Client: How does a nanobody grip a largely helical surface where greasy side chains lie among charged ones that are costly to pull out of water? My target is a bacterial phosphoglycolate phosphatase.

Target sequence: MIRNILFDFDGVILDSMKIKGDGFVELFKAYPERERNELEKYHYANGGVSRFAKIRYFFTHLIHQEISETEVECLANRFGEIIAQKLFDPANLIPETVAFIEHHCAHYNCHIVSGAEERELKNLCNHFKIDHYFKSIHGSPTPKPELVRAVLEHNHYHQDDTILIGDSINDYHAAQANGIRFYGYNNGELKPFGCYLESFNGFRP

Starting nanobody: QVQLQESGGGLVQPGGSLRLSCAASGSISSFIFLGWYRQPPGKQREWVATITKDGNTNYADSVKGRFAISRDNAKNTVYLQMNDLKPEDTAVYYCNAMGSGSYSWGQGTQVTVSS

Predicted structure:
Amino acid sequence: MIRNILFDFDGVILDSMKIKGDGFVELFKAYPERERNELEKYHYANGGVSRFAKIRYFFTHLIHQEISETEVECLANRFGEIIAQKLFDPANLIPETVAFIEHHCAHYNCHIVSGAEERELKNLCNHFKIDHYFKSIHGSPTPKPELVRAVLEHNHYHQDDTILIGDSINDYHAAQANGIRFYGYNNGELKPFGCYLESFNGFRP
Amino acid sequence: QVQLQESGGGLVQPGGSLRLSCAASGSISSFIFLGWYRQPPGKQREWVATITKDGNTNYADSVKGRFAISRDNAKNTVYLQMNDLKPEDTAVYYCNAMGSGSYSWGQGTQVTVSS
Repeated sequence: MIRNILFDFDGVILDSMKIKGDGFVELFKAYPERERNELEKYHYANGGVSRFAKIRYFFTHLIHQEISETEVECLANRFGEIIAQKLFDPANLIPETVAFIEHHCAHYNCHIVSGAEERELKNLCNHFKIDHYFKSIHGSPTPKPELVRAVLEHNHYHQDDTILIGDSINDYHAAQANGIRFYGYNNGELKPFGCYLESFNGFRP
Repeated sequence: QVQLQESGGGLVQPGGSLRLSCAASGSISSFIFLGWYRQPPGKQREWVATITKDGNTNYADSVKGRFAISRDNAKNTVYLQMNDLKPEDTAVYYCNAMGSGSYSWGQGTQVTVSS
């Protein structure tokens, strides 16, 4: 019997992947177009990976330049500034997901575990007035497998009673690392990786 | 399927006020969000204000302190009180609702702020 639902945020609750993709292109507009386009492709293939990891990837794998952690943090903050106005638009909420959570949060223990930057994530949830649906909300820079483990341990949840719903392969790996069931959503590439949720309408785990 | 119809737009001088209304064809009490958006000439539609099911309000920075969103569940109507209007507030204003897993949008009402 499922009692606990862990939600990814981007692509599950908020329709934000394009906003963030455009944000990375803008952040690195002073860099060559080829490498910016490769980062954009990486972003869409790696929806669950944090902005910190994507910035490191750009420098180490695409530009082949060293970058300090202080520089990564500075760029992550600028990225947040670039995307904020579009990101905070309530029309980006995915209606079927929000309706499911609103109707069922009294029955299930709902949590967010996300690659999104944690301060920004909590600010978004407060702005949209959806934070009250969740027992807890967790984001980057802490990696998603560690976030899932922390939720399970701190709440004494059984693995068999807990699911993770996500839109990226990184969500599947986080679920697998923690021995919980994965439901893919909003990304047909995930259909081979366990359960797949076509729609929240009528969903009753 | 709830239909939304805006009214109350018009021509107003800078510093003036208008009150927009959005009438729903059915009950609005269950909608998770009700809101106002606007589309300035030649620009993309932008968020203006939101009111939640519980009555909490939020505003875009550009209108904070000048605009007030409210709802009347008995009349199935959402309002936008617009004060201290500026030329940059010129736009088509749309009412919007999110409820049973989908969005509903109105047809829009024109607001023009010009001397």

Consultant: It has to balance burial with polar pairing. Every structure and binding verdict here comes from computation, not experiment. Numbering runs sequentially along each chain, without an antibody scheme.

Client: Does Tyr103Phe, in CDR3, reduce the binder's predicted affinity?

Consultant: The starting design has no reliable pose, so Tyr103 has no contacts to describe. But no, predicted affinity increases. Phe103 rests against the target's Ala91 and Pro95, nonpolar neighbours that probably suit a ring without a hydroxyl. This candidate becomes the parent sequence, the one new mutations build on.

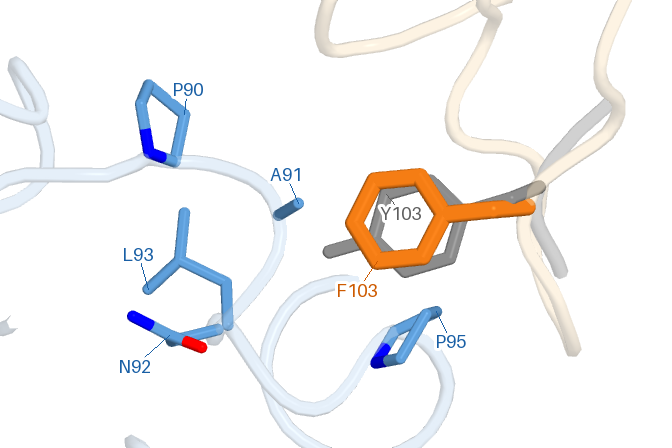
Tyr103Phe near the target's Pro90, Ala91, Leu93 and Pro95, with the old side chain gray, the new one orange and target residues blue. Throughout, dashed lines are the polar contacts of just the one model drawn; a bond that most other predictions lack is treated as absent in the text.

Client: CDR2's Asn58 hydrogen-bonds to the target's His127, including its backbone. Is Asn58Tyr worth synthesizing for tighter binding?

Consultant: No, it is predicted to bind far worse, and no dependable pose remains. A long aromatic side chain presumably cannot reproduce the small amide's hydrogen bonds. Asn58 stays.

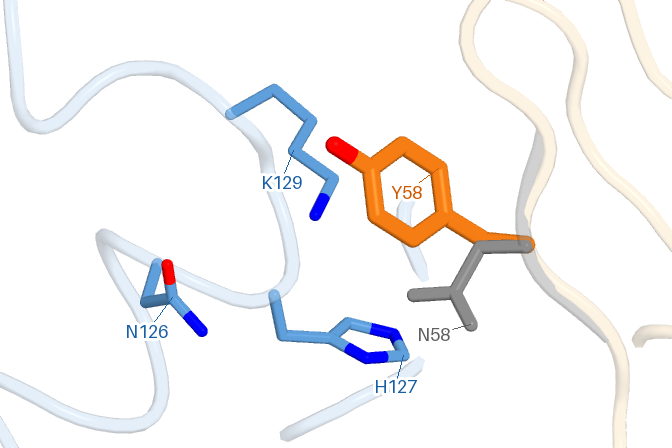
Asn58Tyr, laid onto the earlier design's pose, beside the target's Asn126, His127 and Lys129.

Client: Ile32 in CDR1 lies against the target's Val98, Ala99 and Glu102. Does Ile32Trp weaken or strengthen the association?

Consultant: It weakens the predicted association greatly. The binder loses its defined placement, so I can only infer that the bulky indole is too much for this spot.

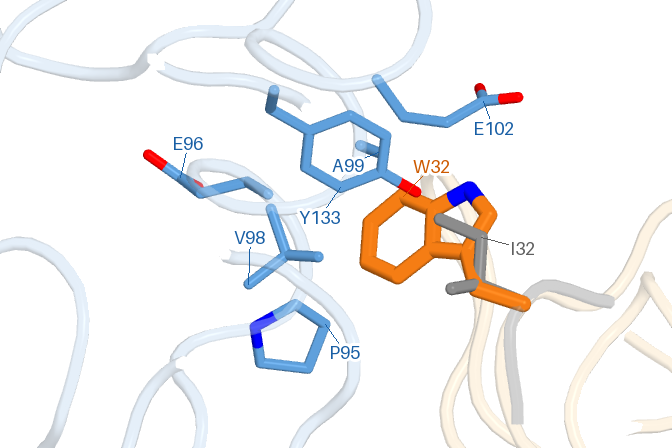
Ile32Trp, laid onto the earlier design's pose, near the target's Val98, Ala99, Glu102 and Tyr133.

Client: Before I order Ile32Val, at that same contact, does it hurt binding?

Consultant: Yes, predicted binding suffers badly, again without a trustworthy pose. Valine is just one carbon shorter and may leave the patch underfilled. The parent sequence keeps Ile32.

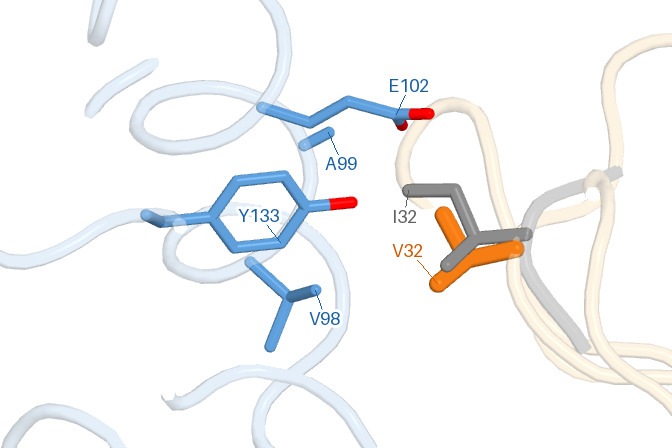
Ile32Val with the target's Val98, Ala99, Glu102 and Tyr133.

Client: CDR3's Ser102 only grazes the target's Pro95. Sort Ser102Trp into stronger, weaker or no change.

Consultant: Much weaker, by prediction, with no settled pose. Tryptophan can stack on proline, but here it may crowd the interface or distort the loop. A light contact need not mean spare room, and Ser102 stays.

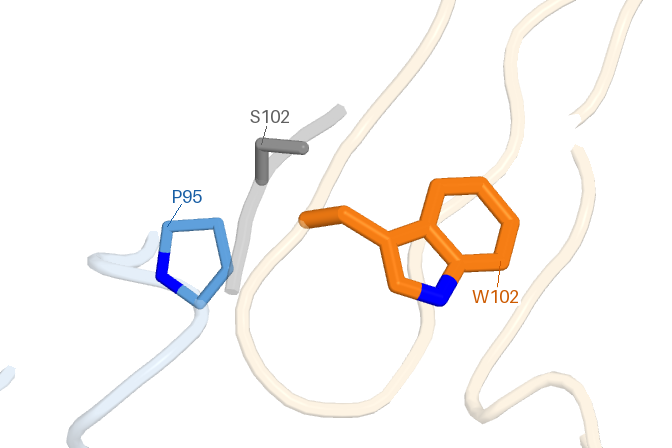
Ser102Trp, laid onto the earlier design's pose, beside the target's Pro95.

Client: Asn56 in CDR2 makes no lasting contact with the target. How would Asn56Ser change the interaction?

Consultant: It is expected to strengthen it. Serine makes no lasting contact either, so the contacts do not explain the gain. Ser56 joins Phe103 in the parent sequence.

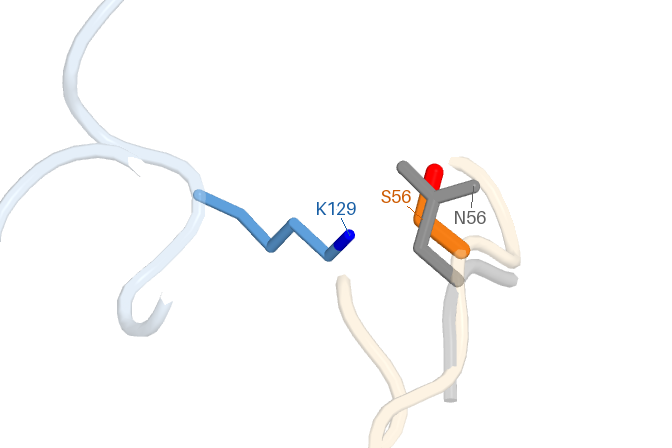
Asn56Ser near the target's Lys129.

Client: CDR2's Thr52 leans on the target's Lys129. Does Thr52Asp reduce predicted affinity?

Consultant: Yes, predicted affinity falls sharply, and the pose becomes uncertain. Aspartate beside lysine suggests a salt bridge, but lysine also has a long hydrocarbon stem. If that is what this position meets, a carboxylate would shed water for little return. The mutation is dropped.

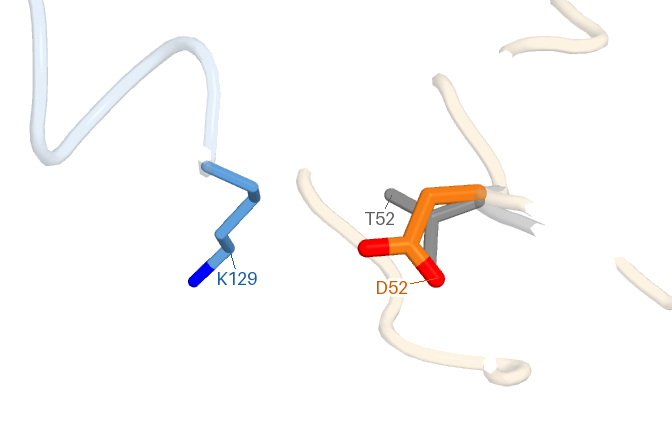
Thr52Asp, laid onto the earlier design's pose, beside the target's Lys129.

Client: CDR1's Phe33 sits against the target's Leu93 and Phe128, while the binder's Thr52 still meets the target's Lys129. Is Phe33Leu + Thr52Phe worth making?

Consultant: Yes, likely worth it, since predicted binding is far better. Leu33 only brushes the target's Pro90 and Leu93, while Phe52 packs against its Phe128 and Lys129. The aromatic contact with Phe128 seems to pass from one binder loop to another. The mutations arrive together, so neither gets sole credit, and both enter the parent sequence.

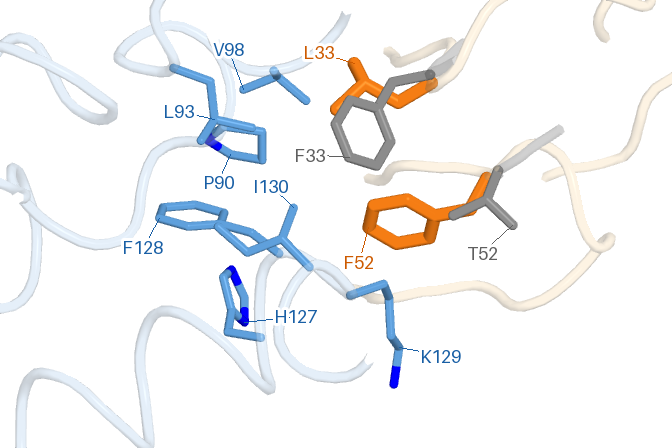
Phe33Leu + Thr52Phe among the target's Pro90, Leu93, Phe128 and Lys129.

Client: The binder's Ile32 still touches the target's Val98, Ala99 and Glu102. Does Ile32Phe weaken or strengthen the association?

Consultant: It strengthens the modelled association. Phe32 keeps the target's Val98 and Glu102, gives up Ala99 and reaches Ile130. A flat ring may span this patch where valine falls short and tryptophan is too broad, though those candidates come from an earlier parent sequence. Phe32 is carried forward.

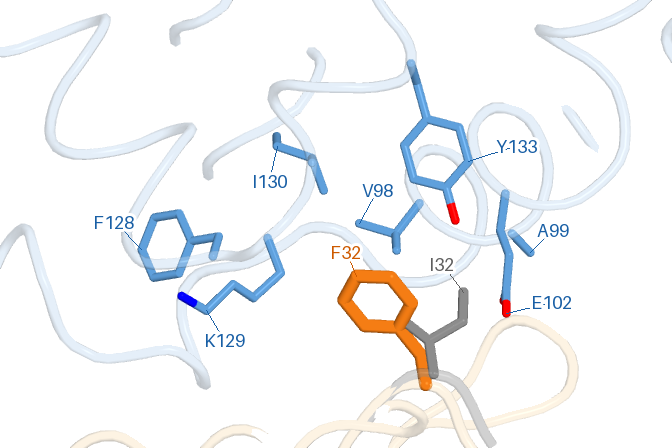
Ile32Phe with the target's Val98, Ala99, Glu102 and Ile130.

Client: Given that packing on the target's Val98, Glu102 and Ile130, would Phe32Lys hurt binding?

Consultant: Yes, computed binding suffers heavily. Lys32 still touches the target's Val98 and hydrogen-bonds to its Tyr133 and the backbone of its Lys129. But the Ile130 and Glu102 contacts go, and no salt bridge forms. The polar bonds apparently cannot repay the lost packing and the cost of partly burying a charge. Phe32 stays.

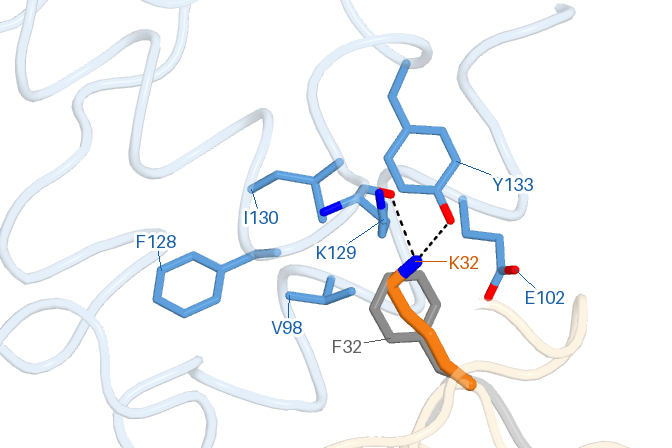
Phe32Lys among the target's Val98, Glu102, Lys129, Ile130 and Tyr133.

Client: The binder's Phe52 covers the target's Phe128 and Lys129. Which bin for Phe52Pro: stronger, weaker or unchanged?

Consultant: A far weaker binder, as predicted. Pro52 touches the target's Lys129 but misses Phe128. Elsewhere, the binder's Phe32 trades the target's Glu102 for Tyr133, and framework Tyr37 stops packing on the target's Asp89. Proline probably both removes the aromatic contact and bends CDR2, shifting the fit. It is not kept.

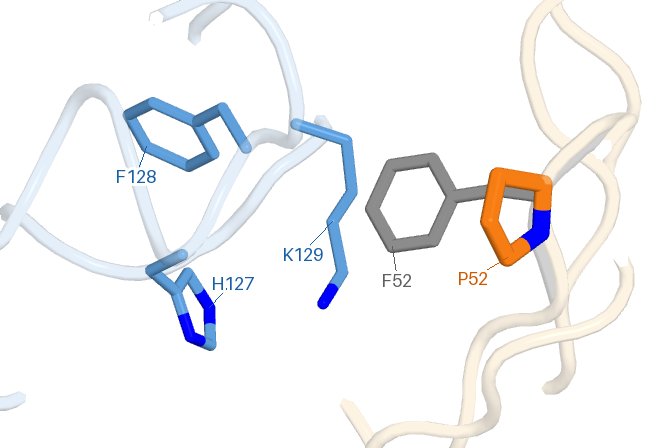
Phe52Pro beside the target's His127, Phe128 and Lys129.

Client: Starting from the same ring and contacts, how would Phe52Leu change the interaction?

Consultant: It would weaken it in the prediction, though less than proline does. Leu52 likewise keeps the target's Lys129 and loses Phe128. Being hydrophobic seems insufficient without the ring's reach and flat face. The parent sequence retains Phe52.

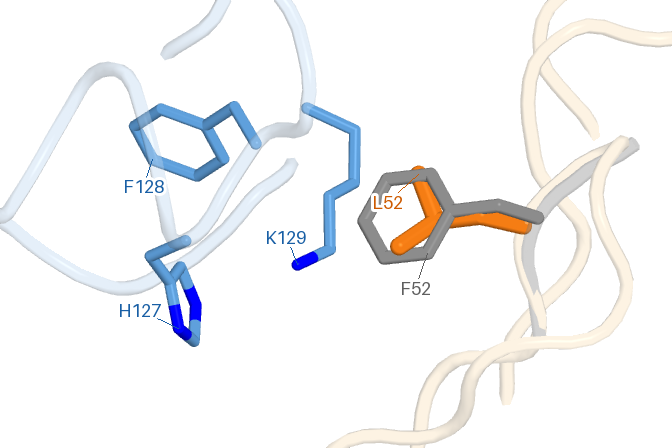
Phe52Leu beside the target's His127, Phe128 and Lys129.

Client: Ser30 in CDR1 has only a glancing contact with the target's Glu102. Does Ser30Asp reduce predicted affinity?

Consultant: No, predicted affinity seems steady. Asp30 is just as loosely in touch with that glutamate, and water probably screens the like charges. The parent sequence is unchanged.

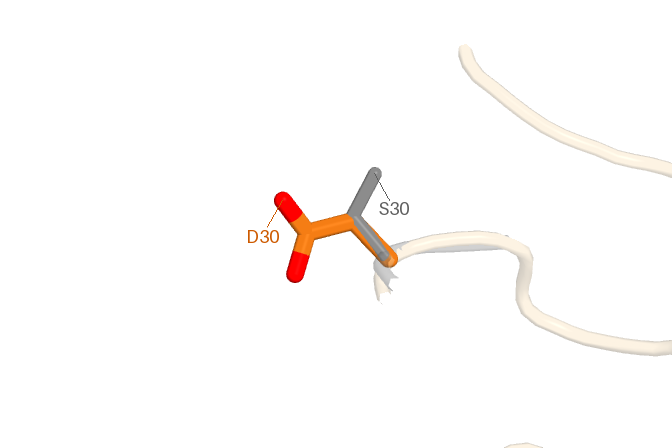
Ser30Asp, with no target residue close enough to be drawn.

Client: In the present parent sequence, Asn58 packs against the target's His127 as well as hydrogen-bonding to it and its backbone. Is Asn58Tyr worth synthesizing in this background?

Consultant: No, it is predicted to bind worse, although this time it holds a pose. Tyr58 lies against the target's His127 and Lys129 and hydrogen-bonds to Lys129. The binder's Phe32 and Ser56 also pick up that lysine, and its Thr50 meets the target's Pro90. However, the hydrogen bonds to His127 vanish, as does the packing of framework Trp47 on it. Those losses apparently outweigh the additions, so Asn58 stays.

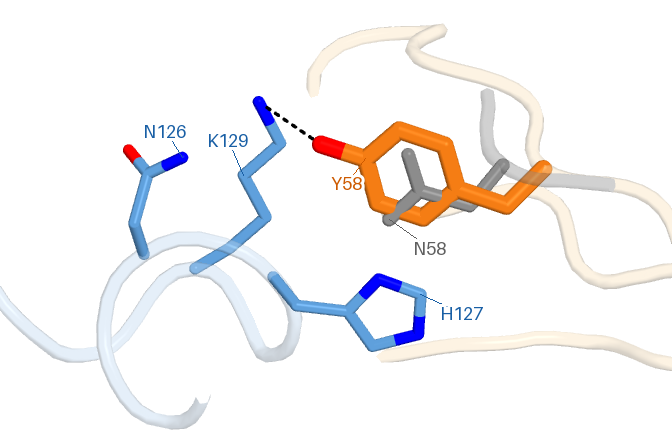
Asn58Tyr beside the target's Asn126, His127 and Lys129.

Client: Back at the binder's Ser30, which just skims the target's Glu102, does Ser30Gly weaken or strengthen the association?

Consultant: It does neither, by prediction. Gly30 has the same faint contact, suggesting that the side chain here contributes little. Ser30 remains.

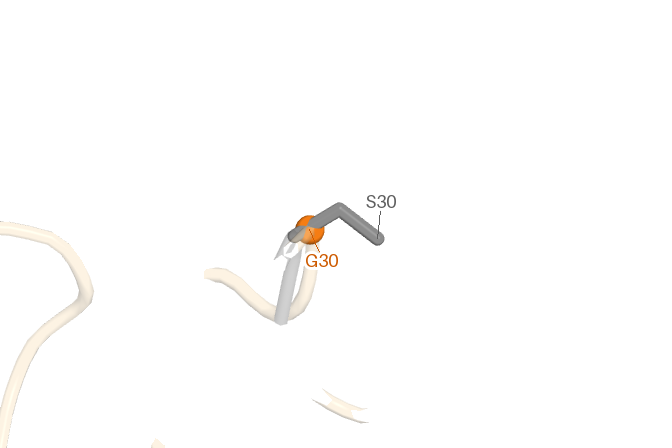
Ser30Gly, with no target residue close enough to be drawn.

Client: Which design comes out best overall?

Consultant: The one carrying Ile32Phe + Phe33Leu + Thr52Phe + Asn56Ser + Tyr103Phe. Its predicted binding is far better than the starting design's, and its interface is modelled with confidence.

Final nanobody: QVQLQESGGGLVQPGGSLRLSCAASGSISSFFLLGWYRQPPGKQREWVATIFKDGSTNYADSVKGRFAISRDNAKNTVYLQMNDLKPEDTAVYYCNAMGSGSFSWGQGTQVTVSS

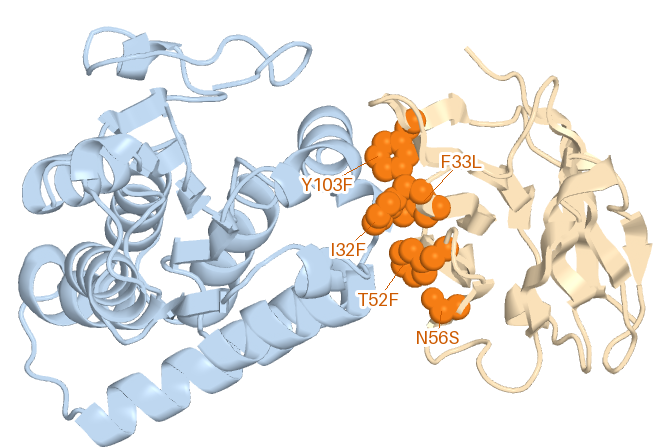
The whole final complex, with the target pale blue, the binder pale orange and the side chains that differ from the start as orange spheres.

Client: So what does this target want from a binder?

Consultant: The predictions favor well-fitted nonpolar packing alongside specific polar bonds. That means phenylalanine at binder position 32 against the target's Val98, Glu102 and Ile130, at 52 against its Phe128 and Lys129, and at 103 against its Ala91 and Pro95. At binder position 58, they favor asparagine, hydrogen-bonded to the target's His127. Leu33 and Ser56 belong to the favored design, but leucine's own share is unknown and serine's benefit is unexplained.

Other binder residues support the modelled interface, though no candidate varies them. Lys53 forms a salt bridge with the target's Glu102, and Met98 covers its Leu93, Pro95 and Val98. From the framework, Tyr37 hydrogen-bonds to the target's Asp89 and the backbone of Ala91, Trp47 lies on its Pro90 and His127, and Trp105 touches its Ala91.

On the binder, the predictions argue against valine, tryptophan or lysine at 32, aspartate, proline or leucine at 52, tyrosine at 58 and tryptophan at 102. Position 30 accepts serine, aspartate and glycine alike. Above all, they disfavor giving up a fitted ring or the bonds to the target's His127 merely to gain new contacts.